# Editing a minibinder against Fumarase D

The target is Fumarase D from Enterobacterales.

Target sequence: MPVSAHSDEHYQTLLHDVSLALGGAVLQLINNNKKVSGGNILAQLVVEIEREQNPRRSATLRSAIELVGLAPRG

Starting minibinder: PSKFVRILMGMSPNARESMLWDIIETPEEEFLSNFPPSLREGAREFIERFKRRAAEQGIDLRRASREELLRIAEEVAREL

In silico complex, binder last:
């Protein structure tokens, strides 16, 4: 499927925002001496989404949660 | 329903299943320690009812299917 320059720019912005959200969650776990695991990352994202009132930021957090949920367990 | 339950049921099924496995596989107080006090009471009540409902249905949570986990969670969420 063709990807326009505009669509590619939007996708790169989404990747950037989600990467920052995941990275922030990981940094919180490290700062709190918690194991870096899918479960702990997911819990941290839940804490953040509970506080979030900005719709775009909430959508970013939901995307991050979805990606963690797709990760294999084990 | 509590804030915890609203967040859980607003997740995609994949993320919700992952959270339910974390509930099953993690000691309750360790799981709850990941959350601020505002979420803990709702989470504790959900966990207790989730486990009780599974037991009532004869379902061993450690061996449950994705569909069983999601169904039981939905049933419990409707009670709360």
């Amino acid at each position: 499927m063709p990807v326009s320059a505009h669509s590619d720019e939007h996708y790169q912005t989404l990747l950037h925002d989600v990467s920052l959200a995941l990275g922030g969650a990981v940094l919180q776990l490290i700062n709190n001496n918690k194991k870096v695991s899918g479960g702990n990352i997911l819990a941290q994202l839940v804490v953040e989404i509970e506080r979030e009132q900005n719709p775009r930021r909430s959508a970013t957090l939901r995307s991050a949660i979805e990606l963690v949920g797709l990760a294999p367990r084990g | 329903p509590s804030k915890f339950v609203r967040i859980l049921m607003g997740m995609s099924p994949n993320a919700r299943e992952s959270m339910l496995w974390d509930i099953i596989e993690t000691p309750e107080e360790e799981f709850l320690s990941n959350f601020p006090p505002s979420l803990r009471e709702g989470a504790r009540e959900f966990i207790e009812r989730f486990k009780r409902r599974a037991a009532e249905q004869g379902i061993d949570l450690r061996r449950a299917s994705r569909e069983e986990l999601l169904r039981i969670a939905e049933e419990v969420a409707r009670e709360l």

All structures and changes in binding described here are computed predictions, with nothing measured at the bench.

## Round 1: R6E + N14S

Binder Arg6, in helix 1, has no lasting target contact, while Asn14, in helix 2, rests against target Leu70. The variant is superior to the start by the score and becomes the current lead.

Glu6 also lacks a partner, and Ser14 only grazes target Gly69 and Leu70. Binder Met11 now meets target Ile65 and binder Ser12 gains a backbone hydrogen bond to target Glu66, while hydrogen bonds to target Arg73 and Asn40 disappear. Better seating of the Met11 loop may explain the gain, though neither edit is isolated.

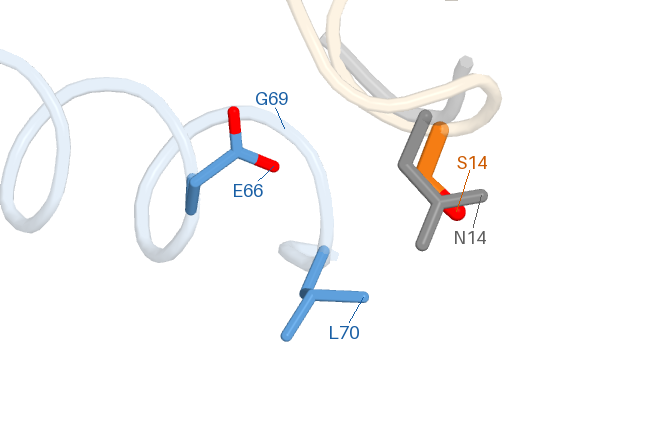
N14S near target Glu66, Gly69 and Leu70, with the old side chain gray, the new one orange and the target blue. Only one of the repeated predictions is pictured each time, with dashes for its possible hydrogen bonds; only those that persist from model to model count as bonds in the text.

## Round 2: I7Y + N34Q

In helix 1, binder Ile7 lies against target Val46, Ile49 and Glu50. In helix 3, Asn34 hydrogen-bonds to target Lys34 and touches Ala43. By the score, this pair is far inferior to the current lead. No reliable binding arrangement emerges. Tyrosine may be too bulky and polar for the isoleucine site, or the longer glutamine may misplace its amide.

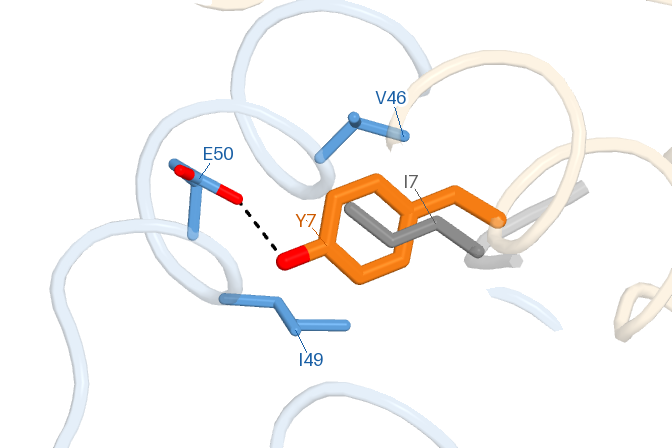
I7Y beside target Val46, Ile49 and Glu50.

## Round 3: M11R + M19L

Binder Met11, in a loop, contacts target Ile65, and Met19, in helix 2, contacts target Leu42. The result is inferior by the score. The binder's placement is uncertain, so new contacts cannot be assigned. A charged arginine plausibly suits the nonpolar Ile65 poorly, but Leu19 may share the cost.

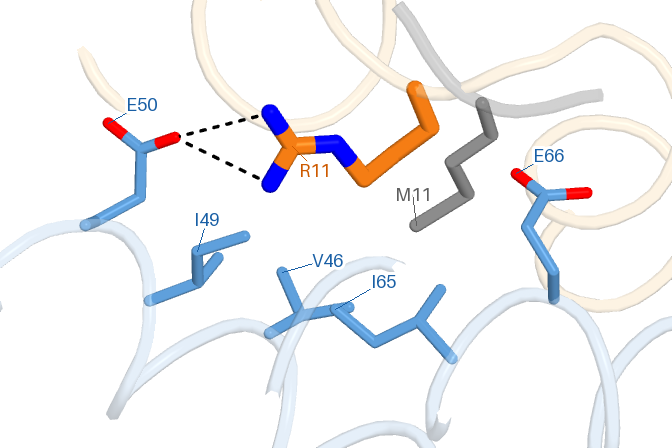
M11R with target Val46, Ile49, Glu50, Ile65 and Glu66.

## Round 4: S14Y + A15L + F35E + L39V

Binder Ser14 skims target Gly69 and Leu70, and Ala15 skims target Leu42, Ile65, Glu66 and Gly69. The binder's loop residue Phe35 covers target Ala43 and Val46, while Leu39, in helix 4, meets target Glu50. This combination proves far inferior by the score, and the prediction cannot place it dependably. Crowding at positions 14 and 15 is one possible cause; replacing an aromatic ring with a charge over nonpolar residues is another.

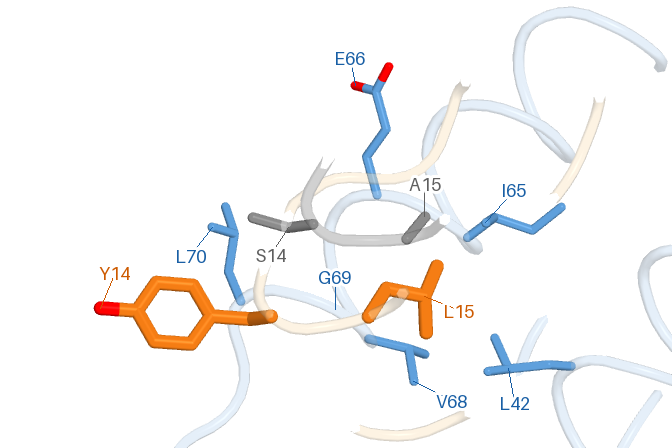
A15L and S14Y near target Leu42, Ile65, Glu66, Gly69 and Leu70.

## Round 5: M11K + M19I

Binder Met11 and Met19 lie against target Ile65 and Leu42, respectively. The score puts the variant down as greatly inferior to the current lead. Its bound geometry is unresolved. Lysine would bring charge to a hydrophobic contact, and the β-branched isoleucine may fail to follow methionine's flexible path.

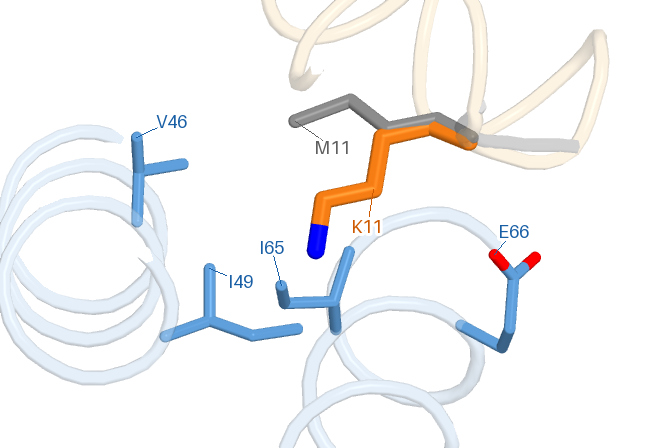
M11K near target Val46, Ile49, Ile65 and Glu66, with the variant overlaid on the earlier pose.

## Round 6: A15I

Binder Ala15, in helix 2, makes only glancing contact with target Leu42, Ile65, Glu66 and Gly69. Isoleucine here is far inferior by the score. This edit alone leaves the complex without a trustworthy arrangement, suggesting that the site cannot accommodate a bulky, branched side chain, even a hydrophobic one.

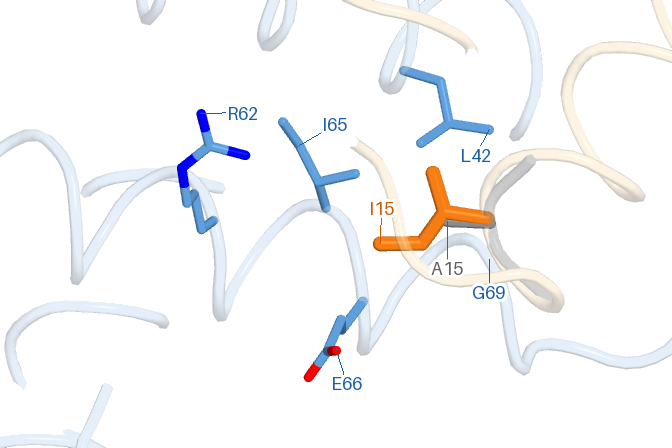
A15I among target Leu42, Arg62, Ile65, Glu66 and Gly69.

## Round 7: A15P

The edit again replaces binder Ala15, whose methyl group just reaches target Leu42, Ile65, Glu66 and Gly69. Proline is far superior by the score and enters the current lead.

Pro15 sits closely against target Ile65, Glu66 and Gly69. Its compact ring probably fills a shallow space that alanine underfills and isoleucine overcrowds. Proline is also well tolerated near the start of a helix, where its rigidity may help set the backbone.

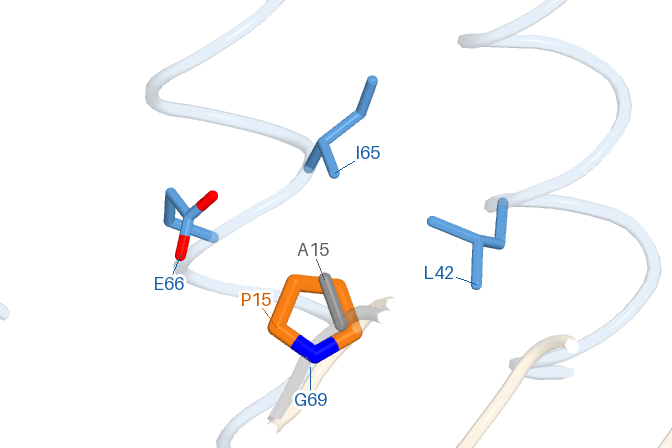
A15P facing target Leu42, Ile65, Glu66 and Gly69.

## Round 8: S18D + M19W

Binder Ser18 has a backbone hydrogen bond with target Arg73, and Met19 leans on target Leu42. Together the edits are markedly inferior by the score. The binder finds no convincing position. Aspartate could in principle pair with the arginine, but the large tryptophan ring may not fit beside Leu42; their effects remain entangled.

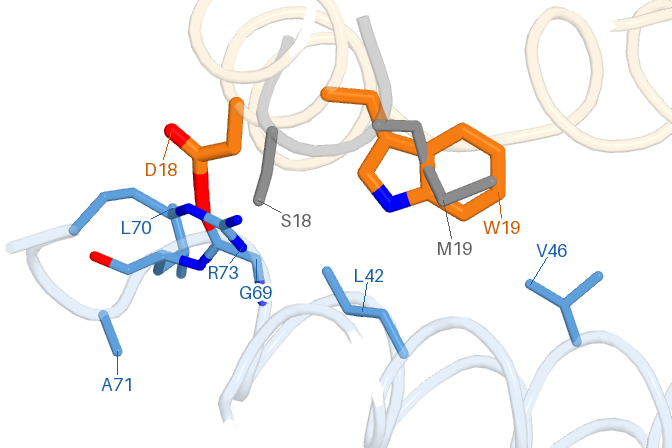
S18D and M19W near target Leu42, Val46, Gly69 and Arg73.

## Round 9: M19L

Only binder Met19, the neighbor of target Leu42, changes. By the score, the variant is far inferior to the current lead. Leu19 still touches Leu42, so the contacts do not explain the loss. Its shorter, branched shape may fit less well among the present binder side chains.

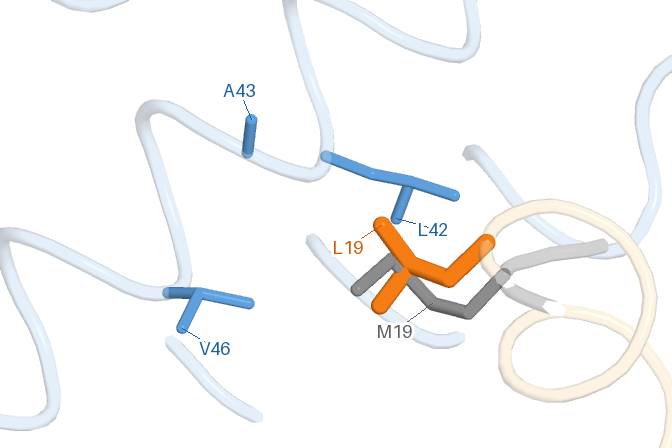
M19L beside target Leu42, Ala43 and Val46.

## Round 10: S18E + M19L + W21R + D22A

Binder helix 2 engages target Arg73 through a backbone hydrogen bond at Ser18, contact from Trp21 and a salt bridge from Asp22. Met19 meets target Leu42. The set is superior by the score, and all four edits carry forward.

Glu18 takes over the salt bridge and joins Leu19 against target Leu42. Arg21 lies against target Arg73 despite their like charges, and Ala22 brushes target Gly39. Binder Pro15 also reaches target Leu42, and binder Ser33 and Asn34 gain contacts with target Lys34. Since M19L alone is costly, the accompanying edits apparently compensate for it or reshape its surroundings.

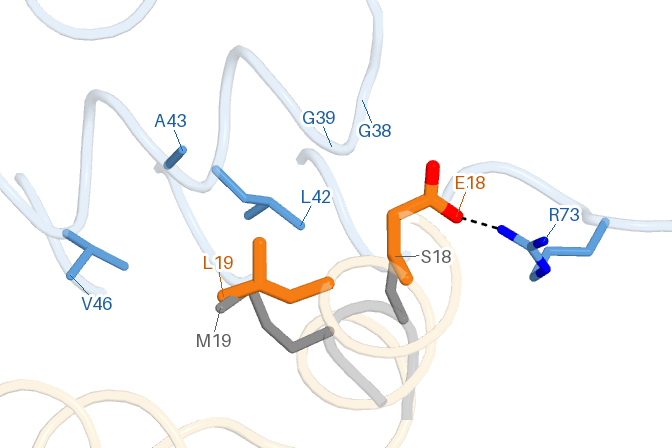
S18E and M19L with target Gly38, Gly39, Leu42, Ala43, Val46 and Arg73.

## Round 11: K3E + E25Q + F35I + P36G

Binder Lys3 touches target Glu50, and Glu25 grazes target Arg73. Binder Phe35 spans target Ala43, Val46 and Val47, with binder Pro36 also on Val47. The outcome is far inferior by the score, with no dependable bound structure. Glu3 may repel target Glu50, while Ile35 and Gly36 would offer less nonpolar surface on a looser loop.

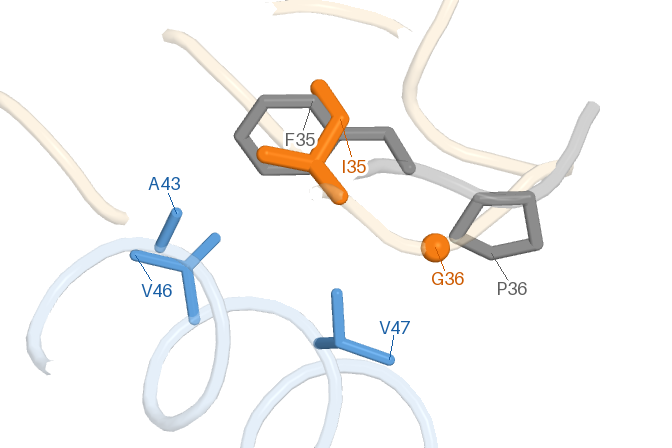
F35I and P36G near target Ala43, Val46 and Val47, with the variant overlaid on the earlier pose.

## Round 12: E18W + N34K

Binder Glu18 contacts target Leu42 and pairs with Arg73. Binder Asn34 touches target Lys34 and Ala43 and hydrogen-bonds to Gln44. This variant is greatly inferior by the score.

Trp18 spreads across target Gly38, Gly39, Leu42, Gly69 and Arg73, with backbone-mediated hydrogen bonds to Ala71 and Arg73. The binder's new Lys34 bonds to target Asn40 and still touches Ala43. However, the salt bridge goes, and binder Pro15, Ser33 and Phe35 lose target Leu42, Lys34 and Val47, respectively. The larger side chains may gain local contact by unsettling the wider fit.

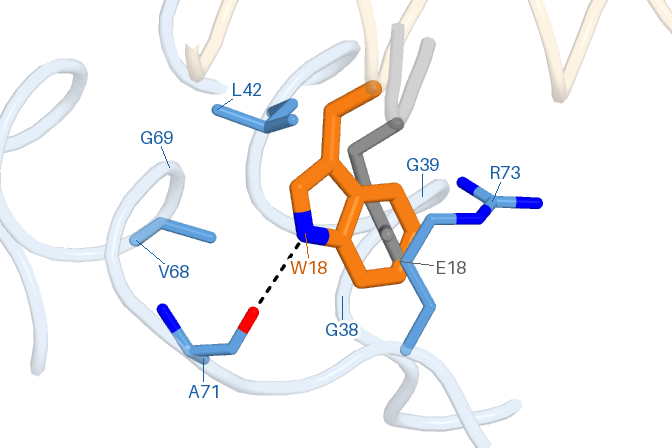
E18W among target Gly38, Gly39, Leu42, Gly69, Ala71 and Arg73.

## Round 13: P15Q + R21W + F35L + S38N

Binder Pro15 nestles among target Leu42, Ile65, Glu66 and Gly69, and Arg21 meets target Arg73. Binder Phe35 covers target Ala43, Val46 and Val47, and Ser38 hydrogen-bonds to target Glu50. Judged by the score, the set is far inferior.

Trp21 and Asn38 keep their partners. Gln15 shifts to target Arg62 and Glu66, bonding to the latter, and Leu35 only skims target Ala43 and Val47. Binder Ser12 loses its backbone hydrogen bond. Poorer fit at positions 15 and 35 is a likely contributor.

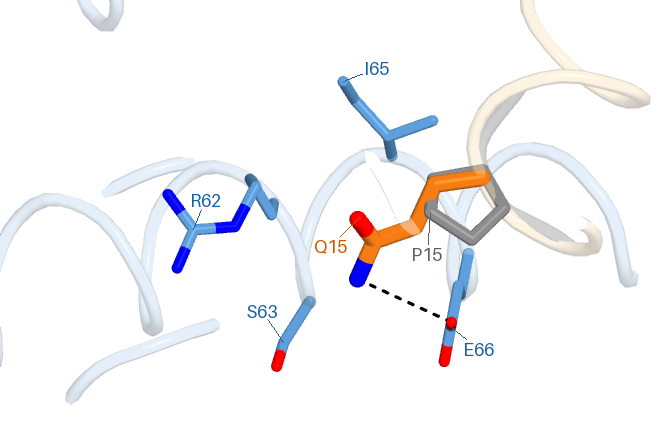
P15Q near target Arg62, Ser63, Ile65 and Glu66, with the old binder overlaid on the new pose.

## Round 14: S12H + S33W

Binder Ser12 holds target Glu66 through backbone and side-chain hydrogen bonds, and Ser33, in helix 3, bonds to target Lys34. Replacing both gives a design far inferior by the score. Its placement is unreliable; either ring could disrupt a close polar contact suited to a small hydroxyl group.

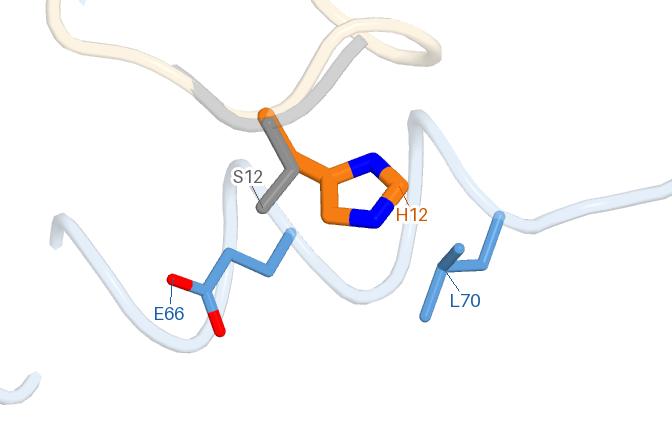
S12H beside target Glu66 and Leu70.

## Round 15: S33T + L39I

Binder Ser33 bonds to target Lys34, and Leu39 lies along target Val46, Val47 and Glu50. The variant is about level by the score, so the current lead stays. Thr33 keeps the hydrogen bond, and Ile39 retains target Val47 and Glu50 but loses Val46. Preserving hydroxyl and hydrophobic character appears sufficient here.

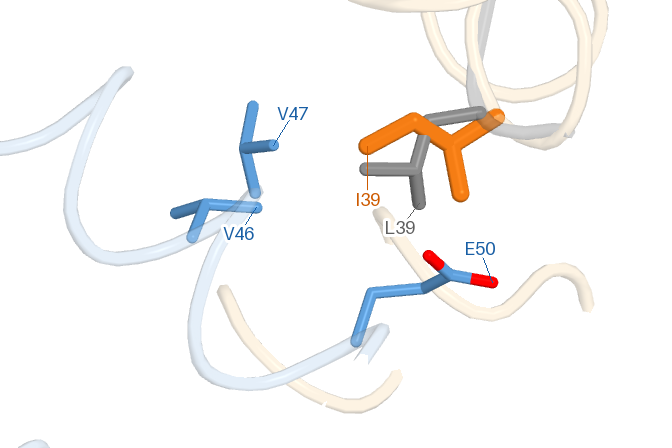
L39I against target Val46, Val47 and Glu50.

## Round 16: M11N + S33F

Binder Met11 rests on target Ile65, and Ser33 bonds to target Lys34. By the score the pair is far inferior, and no credible complex is predicted. Asparagine is probably too short and polar to replace methionine, while phenylalanine cannot supply serine's side-chain hydrogen bond. Either could account for the loss.

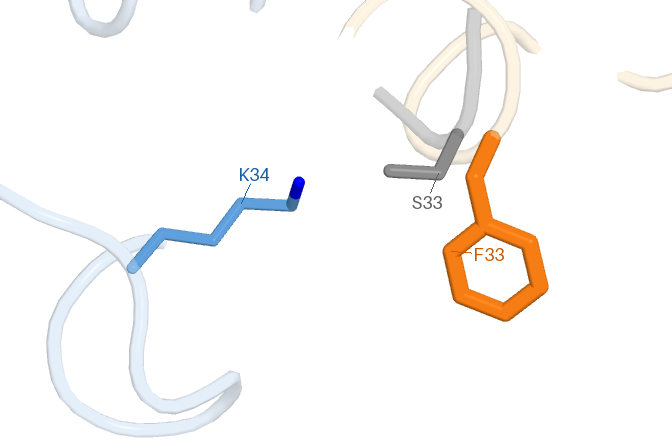
S33F near target Lys34, with the variant overlaid on the earlier pose.

## Round 17: S2D + M11L + P15A + K51R

Binder Ser2 and Lys51 have no persistent target partners. Met11 touches target Ile65, and Pro15 fits against target Leu42, Ile65, Glu66 and Gly69. The combination is greatly inferior by the score.

Asp2 and Arg51 remain unpartnered, and Leu11 reaches target Arg62 and Ile65. Ala15 keeps only target Ile65 and Glu66, and binder Ser12 loses its backbone hydrogen bond. This region seems less well seated, despite new contacts elsewhere with target Val46.

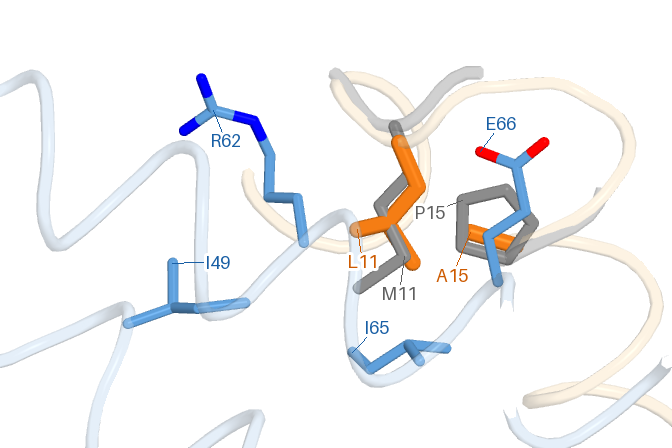
P15A and M11L near target Ile49, Arg62, Ile65 and Glu66, with the old binder overlaid on the new pose.

## Round 18: M11L + P15A

Binder Met11, on target Ile65, and Pro15, on target Leu42, Ile65, Glu66 and Gly69, now change without the other two edits. This variant is inferior to the current lead by the score.

Leu11 trades target Ile65 for Arg62, Ala15 loses target Leu42 and Gly69, and the Ser12 backbone bond again disappears. That fits the earlier preference for proline. The steeper drop in round 17 suggests an added cost from S2D or K51R, which their contacts leave unexplained.

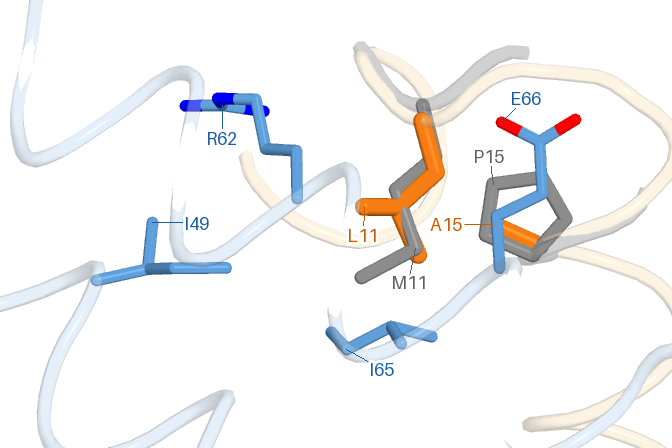
P15A and M11L with target Ile49, Arg62, Ile65 and Glu66, the old binder superposed on the new pose.

## Round 19: P1S + A43V

Neither binder Pro1, at the N-terminus, nor binder Ala43, in helix 4, makes sustained contact with the target. The pair is superior by the score and joins the current lead.

Ser1 and Val43 likewise lack partners. Binder Glu18 gains target Gly38 but loses its salt bridge to Arg73, and binder Asn34 gains a hydrogen bond to target Asn40 while lying less closely against Lys34. The contacts offer no clear explanation, so the effect may be indirect.

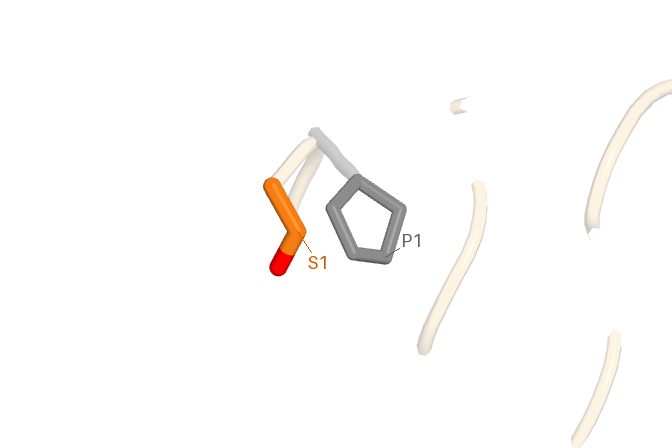
P1S, with no target residue near enough to be drawn.

## The resulting design and what the predictions favor

The best design comes from round 19 and carries P1S + R6E + N14S + A15P + S18E + M19L + W21R + D22A + A43V. It is far superior to the start by the score, and its interface is predicted with confidence.

Final sequence: SSKFVEILMGMSPSPREELLRAIIETPEEEFLSNFPPSLREGVREFIERFKRRAAEQGIDLRRASREELLRIAEEVAREL

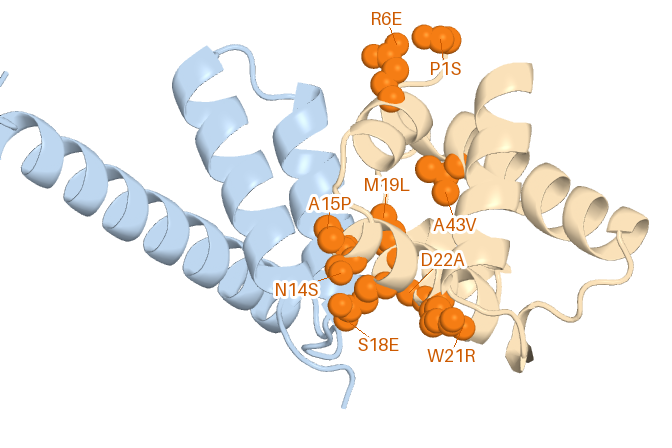
The final complex, with the target pale blue, the binder pale orange and side chains that differ from the start as orange spheres.

The predictions favor closely fitted nonpolar side chains against two target helices. On one side, binder Pro15, the clearest single gain, and Met11 cover the area around target Ile65. On the other, binder Ile7, Leu19, Phe35, Pro36 and Leu39 cover the face running from target Leu42 to Glu50. Position 19 depends on context: leucine is favored only together with the edits at 18, 21 and 22.

Around this core, the favored designs keep small hydrogen-bonding groups: binder Ser12 for target Glu66, serine or threonine at 33 for target Lys34, and binder Asn34 for target Lys34 and Asn40. An acidic residue on helix 2, finally Glu25, pairs with target Arg73.

The predictions disfavor bulky side chains at binder position 15. With less certainty, because the edits come in groups, they also disfavor polar or charged residues at 11, loss of the aromatic ring at 35, and large rings at 7, 12, 18, 19 or 33.